# Shaping a helical minibinder for an MGMT family protein

How can a small helical protein cover a surface where greasy patches and charges lie side by side? That was the problem posed by this site on an MGMT family protein from Corynebacterium. Leucines and aromatic rings offered places to shed water, but among them sat glutamates and arginines, which are costly to bury without a partner.

The target: MCTTPHKQAEAQSRSAQTPTLLPPLAEAIVTTVQHIPRGFVASYSTIGAVAGCGSRYVGRVMADYGELAPWWRVVRADGTSHVWKAALPLWDEEGIAHTPPPPQTDRRAGYSCARGPRVDMRTHAWCPPESPLKDG

The starting binder, 63 residues long: PSLAEQLAEVEAFFEKHPEYKADFEKRVAAYAKYAGPRSEVSNAKFFVRFYRKLLKLLKKAAQ

All structures and outcomes here were computed, with each effect judged from predicted interfaces and none measured. The binder met the target through its second and third helices. Each trial made one or two swaps in the working design, the best so far, and was compared with it.

## Trial 1: L57E/A61L

This pair of swaps, near the end of helix 3, was predicted to be deleterious. The binder's L57 had rested against the target's L21, Y65 and L68, whereas glutamate only grazed L21. Leucine at 61 found no lasting partner, and several backbone hydrogen bonds elsewhere disappeared. Putting a charge on a hydrophobic patch was the likely cost, although the swaps were not tested separately.

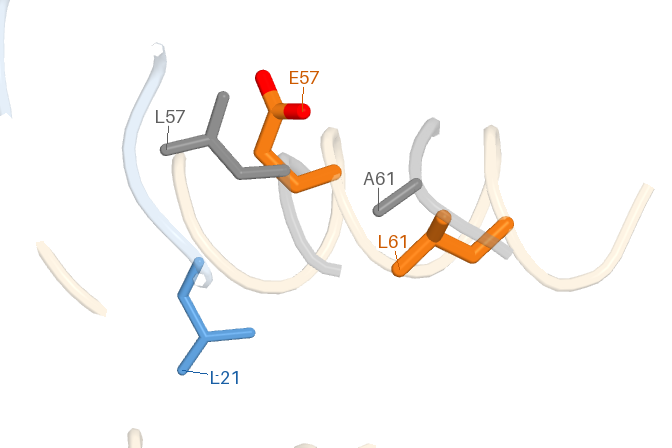
L57E/A61L near the target's L21, with the old binder laid onto the new pose, old side chains in gray, new ones in orange and target residues in blue. Dashes in these pictures mark polar contacts in a single prediction; the text follows the consensus of the predictions, so the two can differ.

## Trial 2: L54S

On its own, L54S in helix 3 was predicted to be deleterious. Leucine had touched the target's L68. With serine the binder shifted, position 54 met the target's L21 instead, and the binder's R27 lost its hold on that residue. A small polar side chain probably could not fill the space that had kept the helix seated.

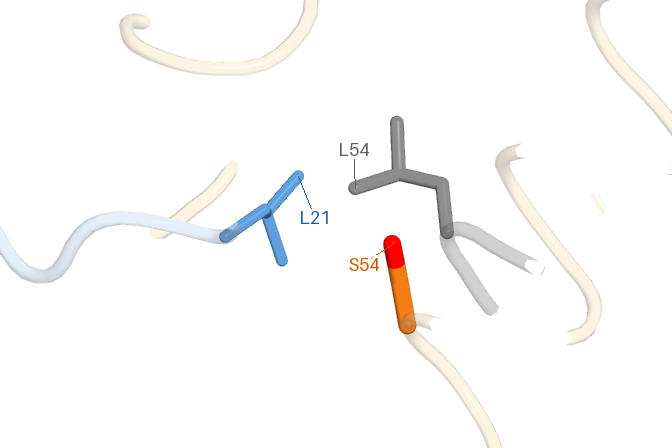
L54S near the target's L21, with the old binder laid onto the new pose.

## Trial 3: Y20K/L58D

Together, Y20K and L58D were predicted to be strongly deleterious. The binder's Y20, in helix 2, had lain against the target's P19, and its L58, in helix 3, against L21. Afterward the binder could not be placed with confidence. Both swaps brought charge to nonpolar parts of one target loop, a plausible cause, but the blame could not be divided.

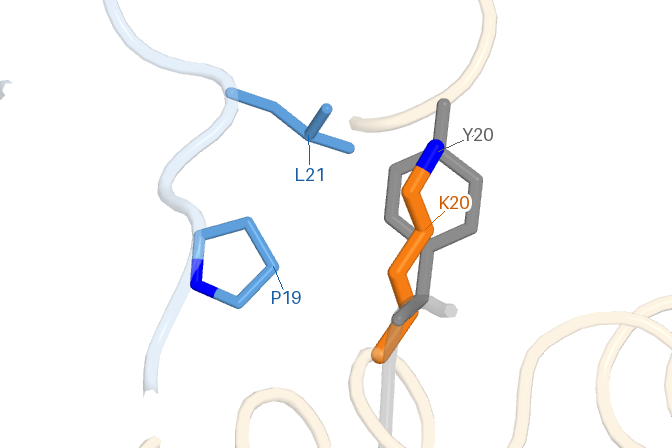
Y20K with the target's P19 and L21.

## Trial 4: P37H/K53F

These two helix 3 swaps were predicted to be neutral. The binder's K53 had hydrogen-bonded to the backbone of the target's D64 and leaned on E67. Phenylalanine gave up that bond but lay across Y65, E67 and L68. At 37, a backbone hydrogen bond to the target's R38 gave way to glancing contact. Added packing may have offset lost polar bonds, and the working design stayed unchanged.

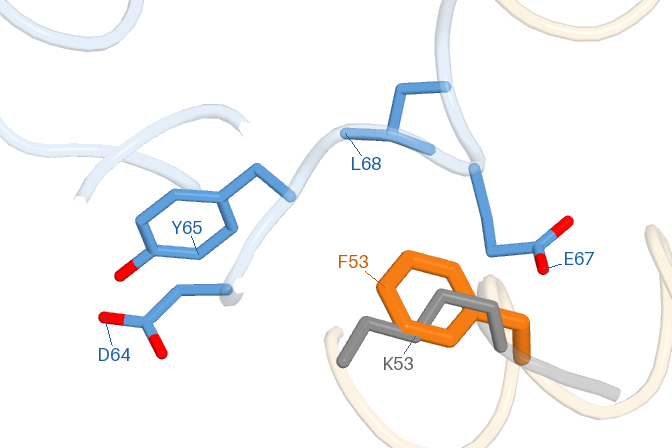
K53F with the target's D64, Y65, E67 and L68.

## Trial 5: L54W

Tryptophan at binder position 54 was predicted to be strongly deleterious. Where leucine had met the target's L68, the large ring left no reliable pose to inspect. Taken with the serine result, this suggested a space with a size requirement, underfilled by serine and crowded by tryptophan.

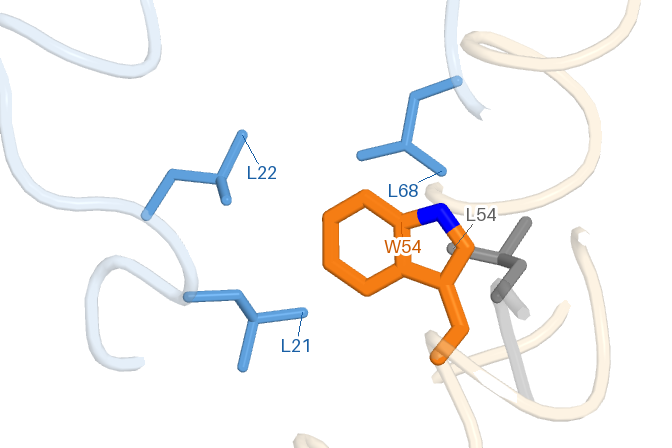
L54W with the target's L21, L22 and L68.

## Trial 6: E19Q/R27A

The combination E19Q/R27A in helix 2 was predicted to be strongly deleterious, and the docking became uncertain. The binder's E19 had had no regular partner. Its R27, however, had done two jobs, packing against the target's L21 and forming a salt bridge with the target's E27. Alanine could do neither, which made it the likelier culprit without proving the case.

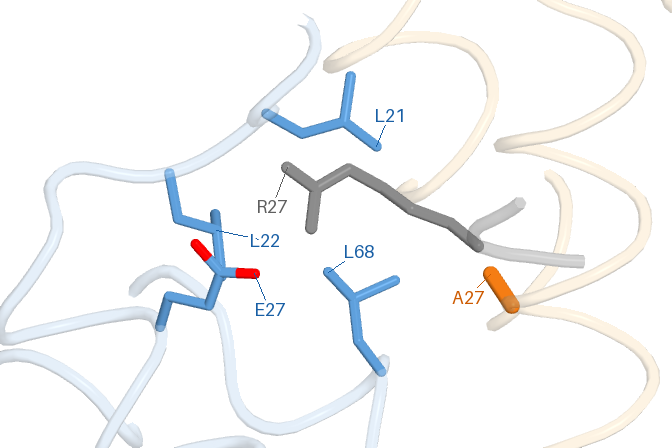
R27A with the target's L21, L22, E27 and L68.

## Trial 7: Y34S/F46W

Exchanging Y34 for serine and F46 for tryptophan was predicted to be beneficial. The binder's Y34, in helix 2, had spread over the target's Q34, A69, P70 and W72. Serine kept Q34, P70 and a backbone hydrogen bond to R73, while trading a bond to the backbone of A69 for one to that of Q34.

In helix 3, W46 retained phenylalanine's contacts with the target's W71 and L90 and also reached A86. The binder's Y31 settled onto the target's L68 as well. Less bulk in one place and more in another may have improved the fit, though neither swap could be credited alone. Both entered the working design.

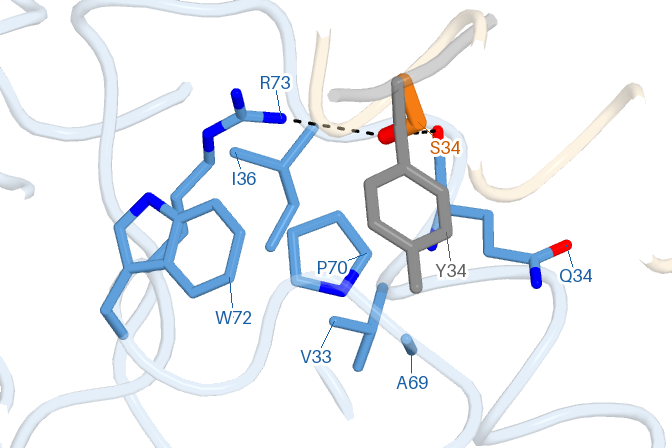
Y34S with the target's V33, Q34, I36, A69, P70, W72 and R73.

## Trial 8: K26R

The conservative swap K26R was predicted to be neutral and was not kept. Neither side chain at this helix 2 position made lasting contact with the target, and the charge stayed the same, so the interface had little reason to respond.

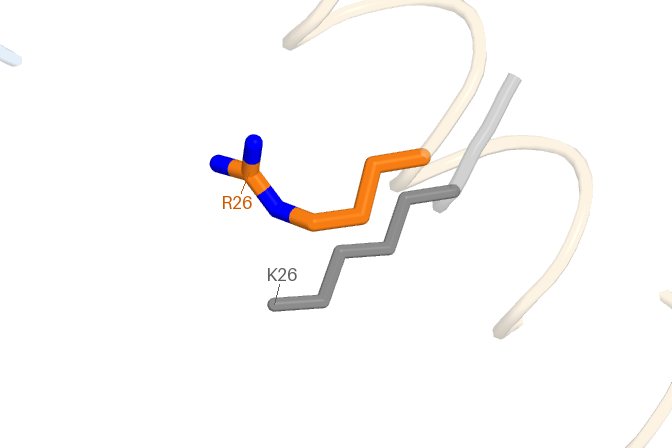
K26R, with no target residue close enough to be drawn.

## Trial 9: R27L

Replacing the binder's R27 with leucine was predicted to be strongly deleterious. Leucine still touched the target's L21, but the salt bridge to the target's E27 was gone, as was the hydrogen bond from the binder's S34 to the target's Q34. Nonpolar contact alone seemed insufficient here, pointing to arginine's charged tip as the essential part.

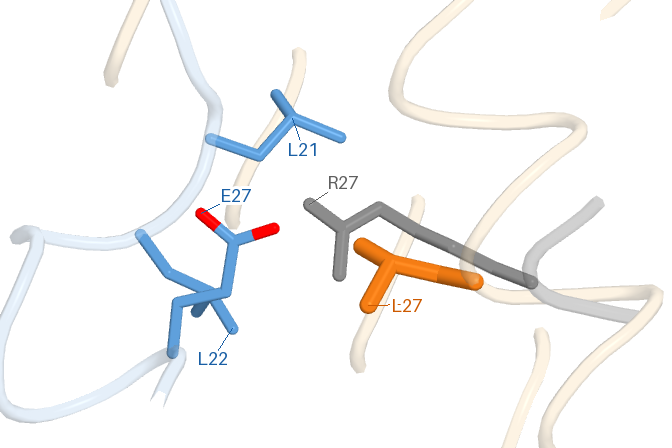
R27L with the target's L21, L22 and E27.

## Trial 10: R38A

Trimming the binder's R38, early in helix 3, to alanine was predicted to be beneficial. This arginine had touched the target's L90 and formed a salt bridge with E94, but it also sat near the target's own R38 and R73. Alanine made no lasting contact. Meanwhile the binder's E40 paired with the target's R38, despite coming close to the like-charged E93, and the binder's S42 gained contact with L90.

Relief from positive charges repelling one another probably outweighed the lost bridge. A salt bridge has to be judged along with its neighbors. R38A was carried forward.

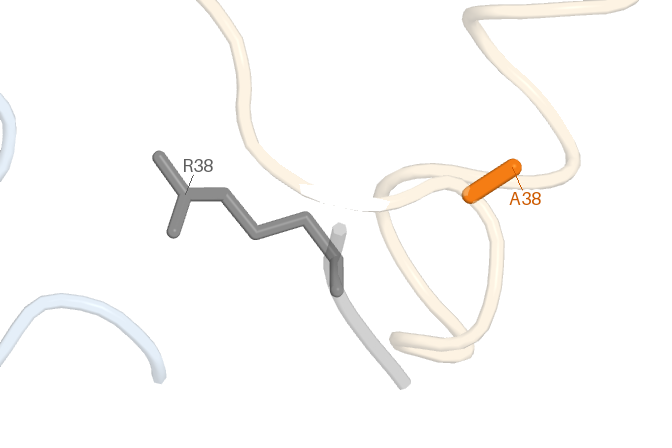
R38A, with the old binder laid onto the new pose and no target residue close enough to be drawn.

## Trial 11: R49H/A61T

For R49H/A61T, both in helix 3, the effect was predicted to be strongly deleterious. The binder's R49 had lain along the target's E67 and formed a salt bridge with it. Histidine, shorter and mostly uncharged, lost both interactions, and the bridge from the binder's E40 also vanished. Threonine at 61 merely brushed the target's T20 and L21. Losing the arginine was the more plausible cause, though it was not isolated.

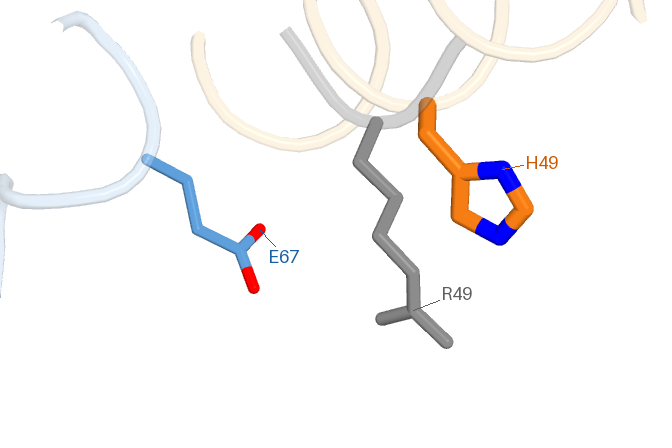
R49H with the target's E67.

## Trial 12: R27L

Tried in the working design that now carried A38, R27L was again predicted to be strongly deleterious. Leucine kept the target's L21 and forfeited the bridge to E27. New packing by the binder's Y20 and L54 did not compensate, reinforcing the case for a positive charge here.

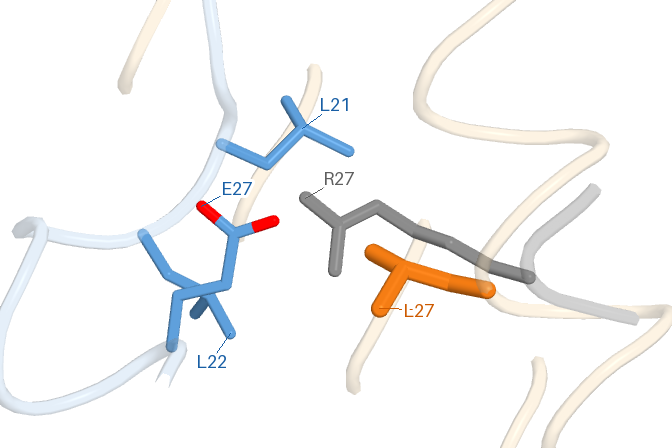
R27L with the target's L21, L22 and E27.

## Trial 13: Y31L

In helix 2, Y31L was predicted to be deleterious. Tyrosine had spanned the target's L68 and A69, while leucine reached only A69. The binder's W46 moved off the target's W71 toward A69 and P70, and its S42 lost a hydrogen bond to E93. The tyrosine ring may have both covered L68 and kept neighboring side chains in position.

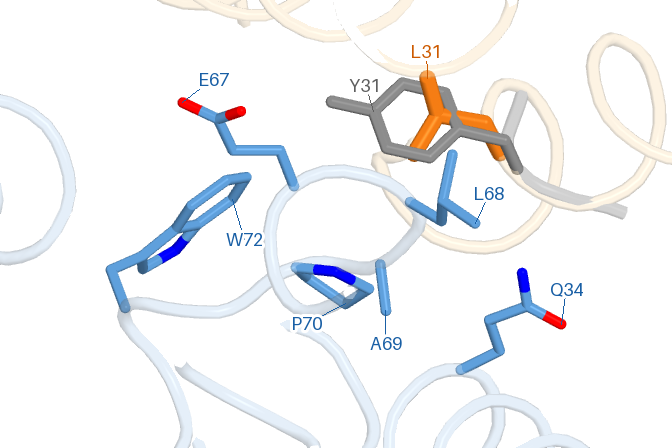
Y31L with the target's Q34, E67, L68, A69, P70 and W72.

## Trial 14: Y31E

Glutamate at the same position was predicted to be strongly deleterious. It too kept the target's A69 and lost L68, and the binder's E40 lost its salt bridge. Why did it fare worse than leucine? Presumably it added the cost of placing a charge against a nonpolar surface, not far from the target's acidic E67.

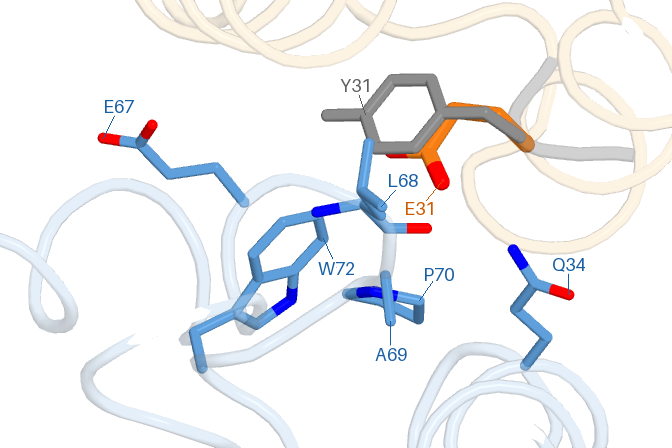
Y31E with the target's Q34, E67, L68, A69, P70 and W72.

## Trial 15: L58M

Late in helix 3, L58M was predicted to be beneficial, and it joined the working design. Methionine lay against the target's L21 just as leucine had, while the binder's L57 lost contact with L68. The contacts did not explain the gain, though a flexible, unbranched side chain might fit the loop more comfortably.

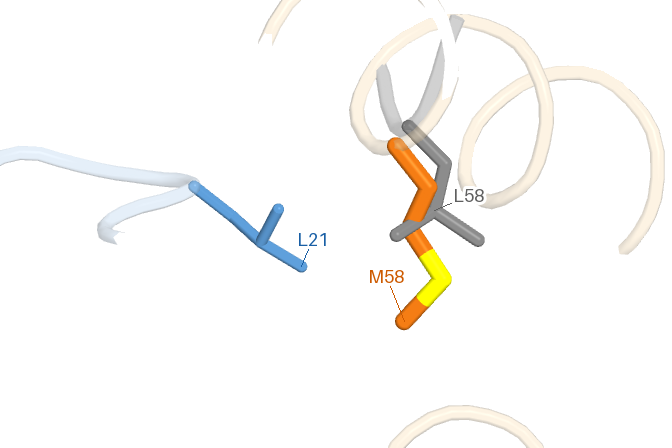
L58M with the target's L21.

## Trial 16: W46L

Shrinking the binder's W46 to leucine was predicted to be neutral. Leucine preserved the contacts with the target's W71 and L90 and added W72. At this stage the position appeared to need hydrophobic bulk more than an aromatic ring. Tryptophan stayed in the working design.

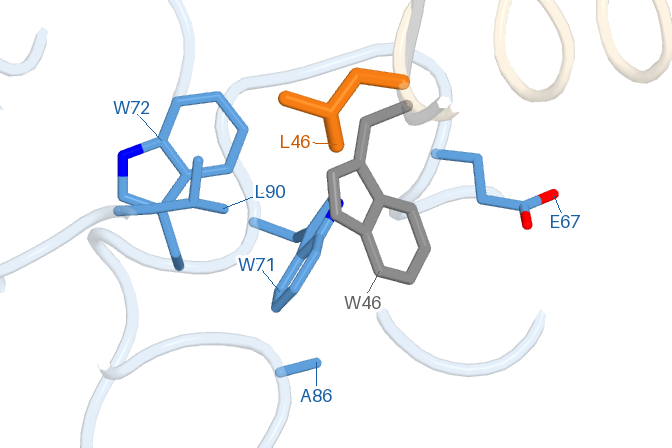
W46L with the target's E67, W71, W72, A86 and L90.

## Trial 17: Y31L

With M58 in place, Y31L was once more predicted to be deleterious. Leucine again held the target's A69 without reaching L68, and the binder's W46 again picked up A69 and P70. The repeated pattern suggested that tyrosine's reach mattered in both backgrounds.

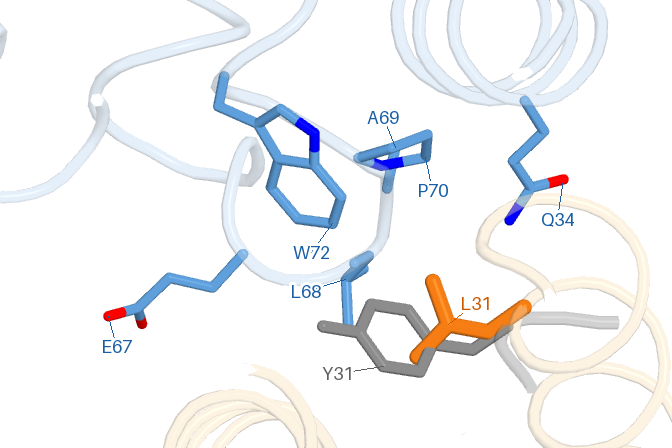
Y31L with the target's Q34, E67, L68, A69, P70 and W72.

## Trial 18: A38L

Enlarging the binder's A38 to leucine was predicted to be neutral, so alanine remained. Leucine gained contact with the target's W72, and nearby backbone hydrogen bonds formed, while the binder's K53 lost contact with Y65. The similar showing of two uncharged residues fitted the idea that removing the positive charge had been what helped.

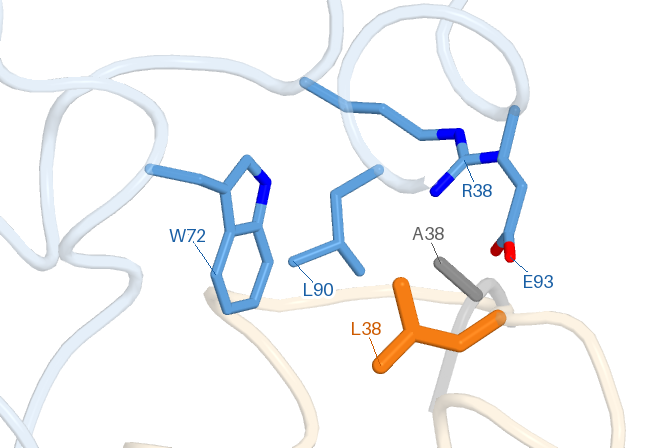
A38L with the target's R38, W72, L90 and E93.

## What the target asks of a binder

The best design carried Y34S/R38A/F46W/L58M. It was predicted to be far better than the start, with a confidently modelled interface.

Its sequence: PSLAEQLAEVEAFFEKHPEYKADFEKRVAAYAKSAGPASEVSNAKWFVRFYRKLLKLMKKAAQ

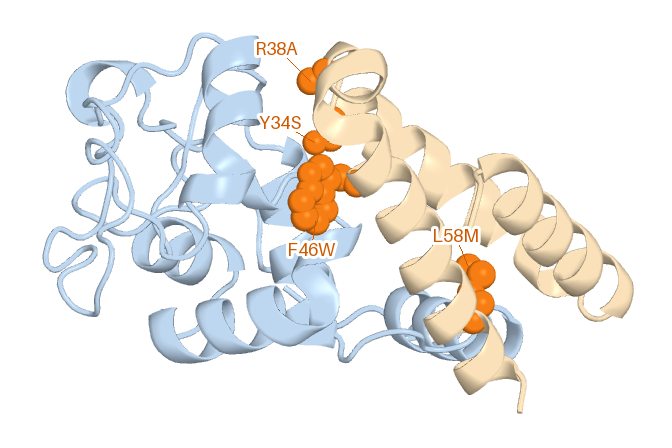
The final complex, with the target in pale blue, the binder in pale orange and the side chains that differ from the start as orange spheres.

The predictions favored a hydrophobic face with well-placed charges. On the binder, that meant tyrosine at 31 over the target's L68 and A69, a medium-sized leucine at 54, and methionine at 58 against the target's L21. Tryptophan or leucine served at 46, against the target's W71 and L90. The binder's Y20, F50 and L57 completed this face, although none was tested alone.

Among polar residues, the predictions most clearly favored the binder's R27 opposite the target's E27, and less directly its R49 opposite E67. The binder's S34 and S42 supplied hydrogen bonds to the target's Q34 backbone and E93, respectively. Binder position 38 did best uncharged.

The things to avoid, by these predictions, were charges on the nonpolar patch around the target's L21 and L68, a very small or very large side chain at binder position 54, loss of the arginines paired with the target's E27 and E67, and a positive charge beside the target's R38 and R73.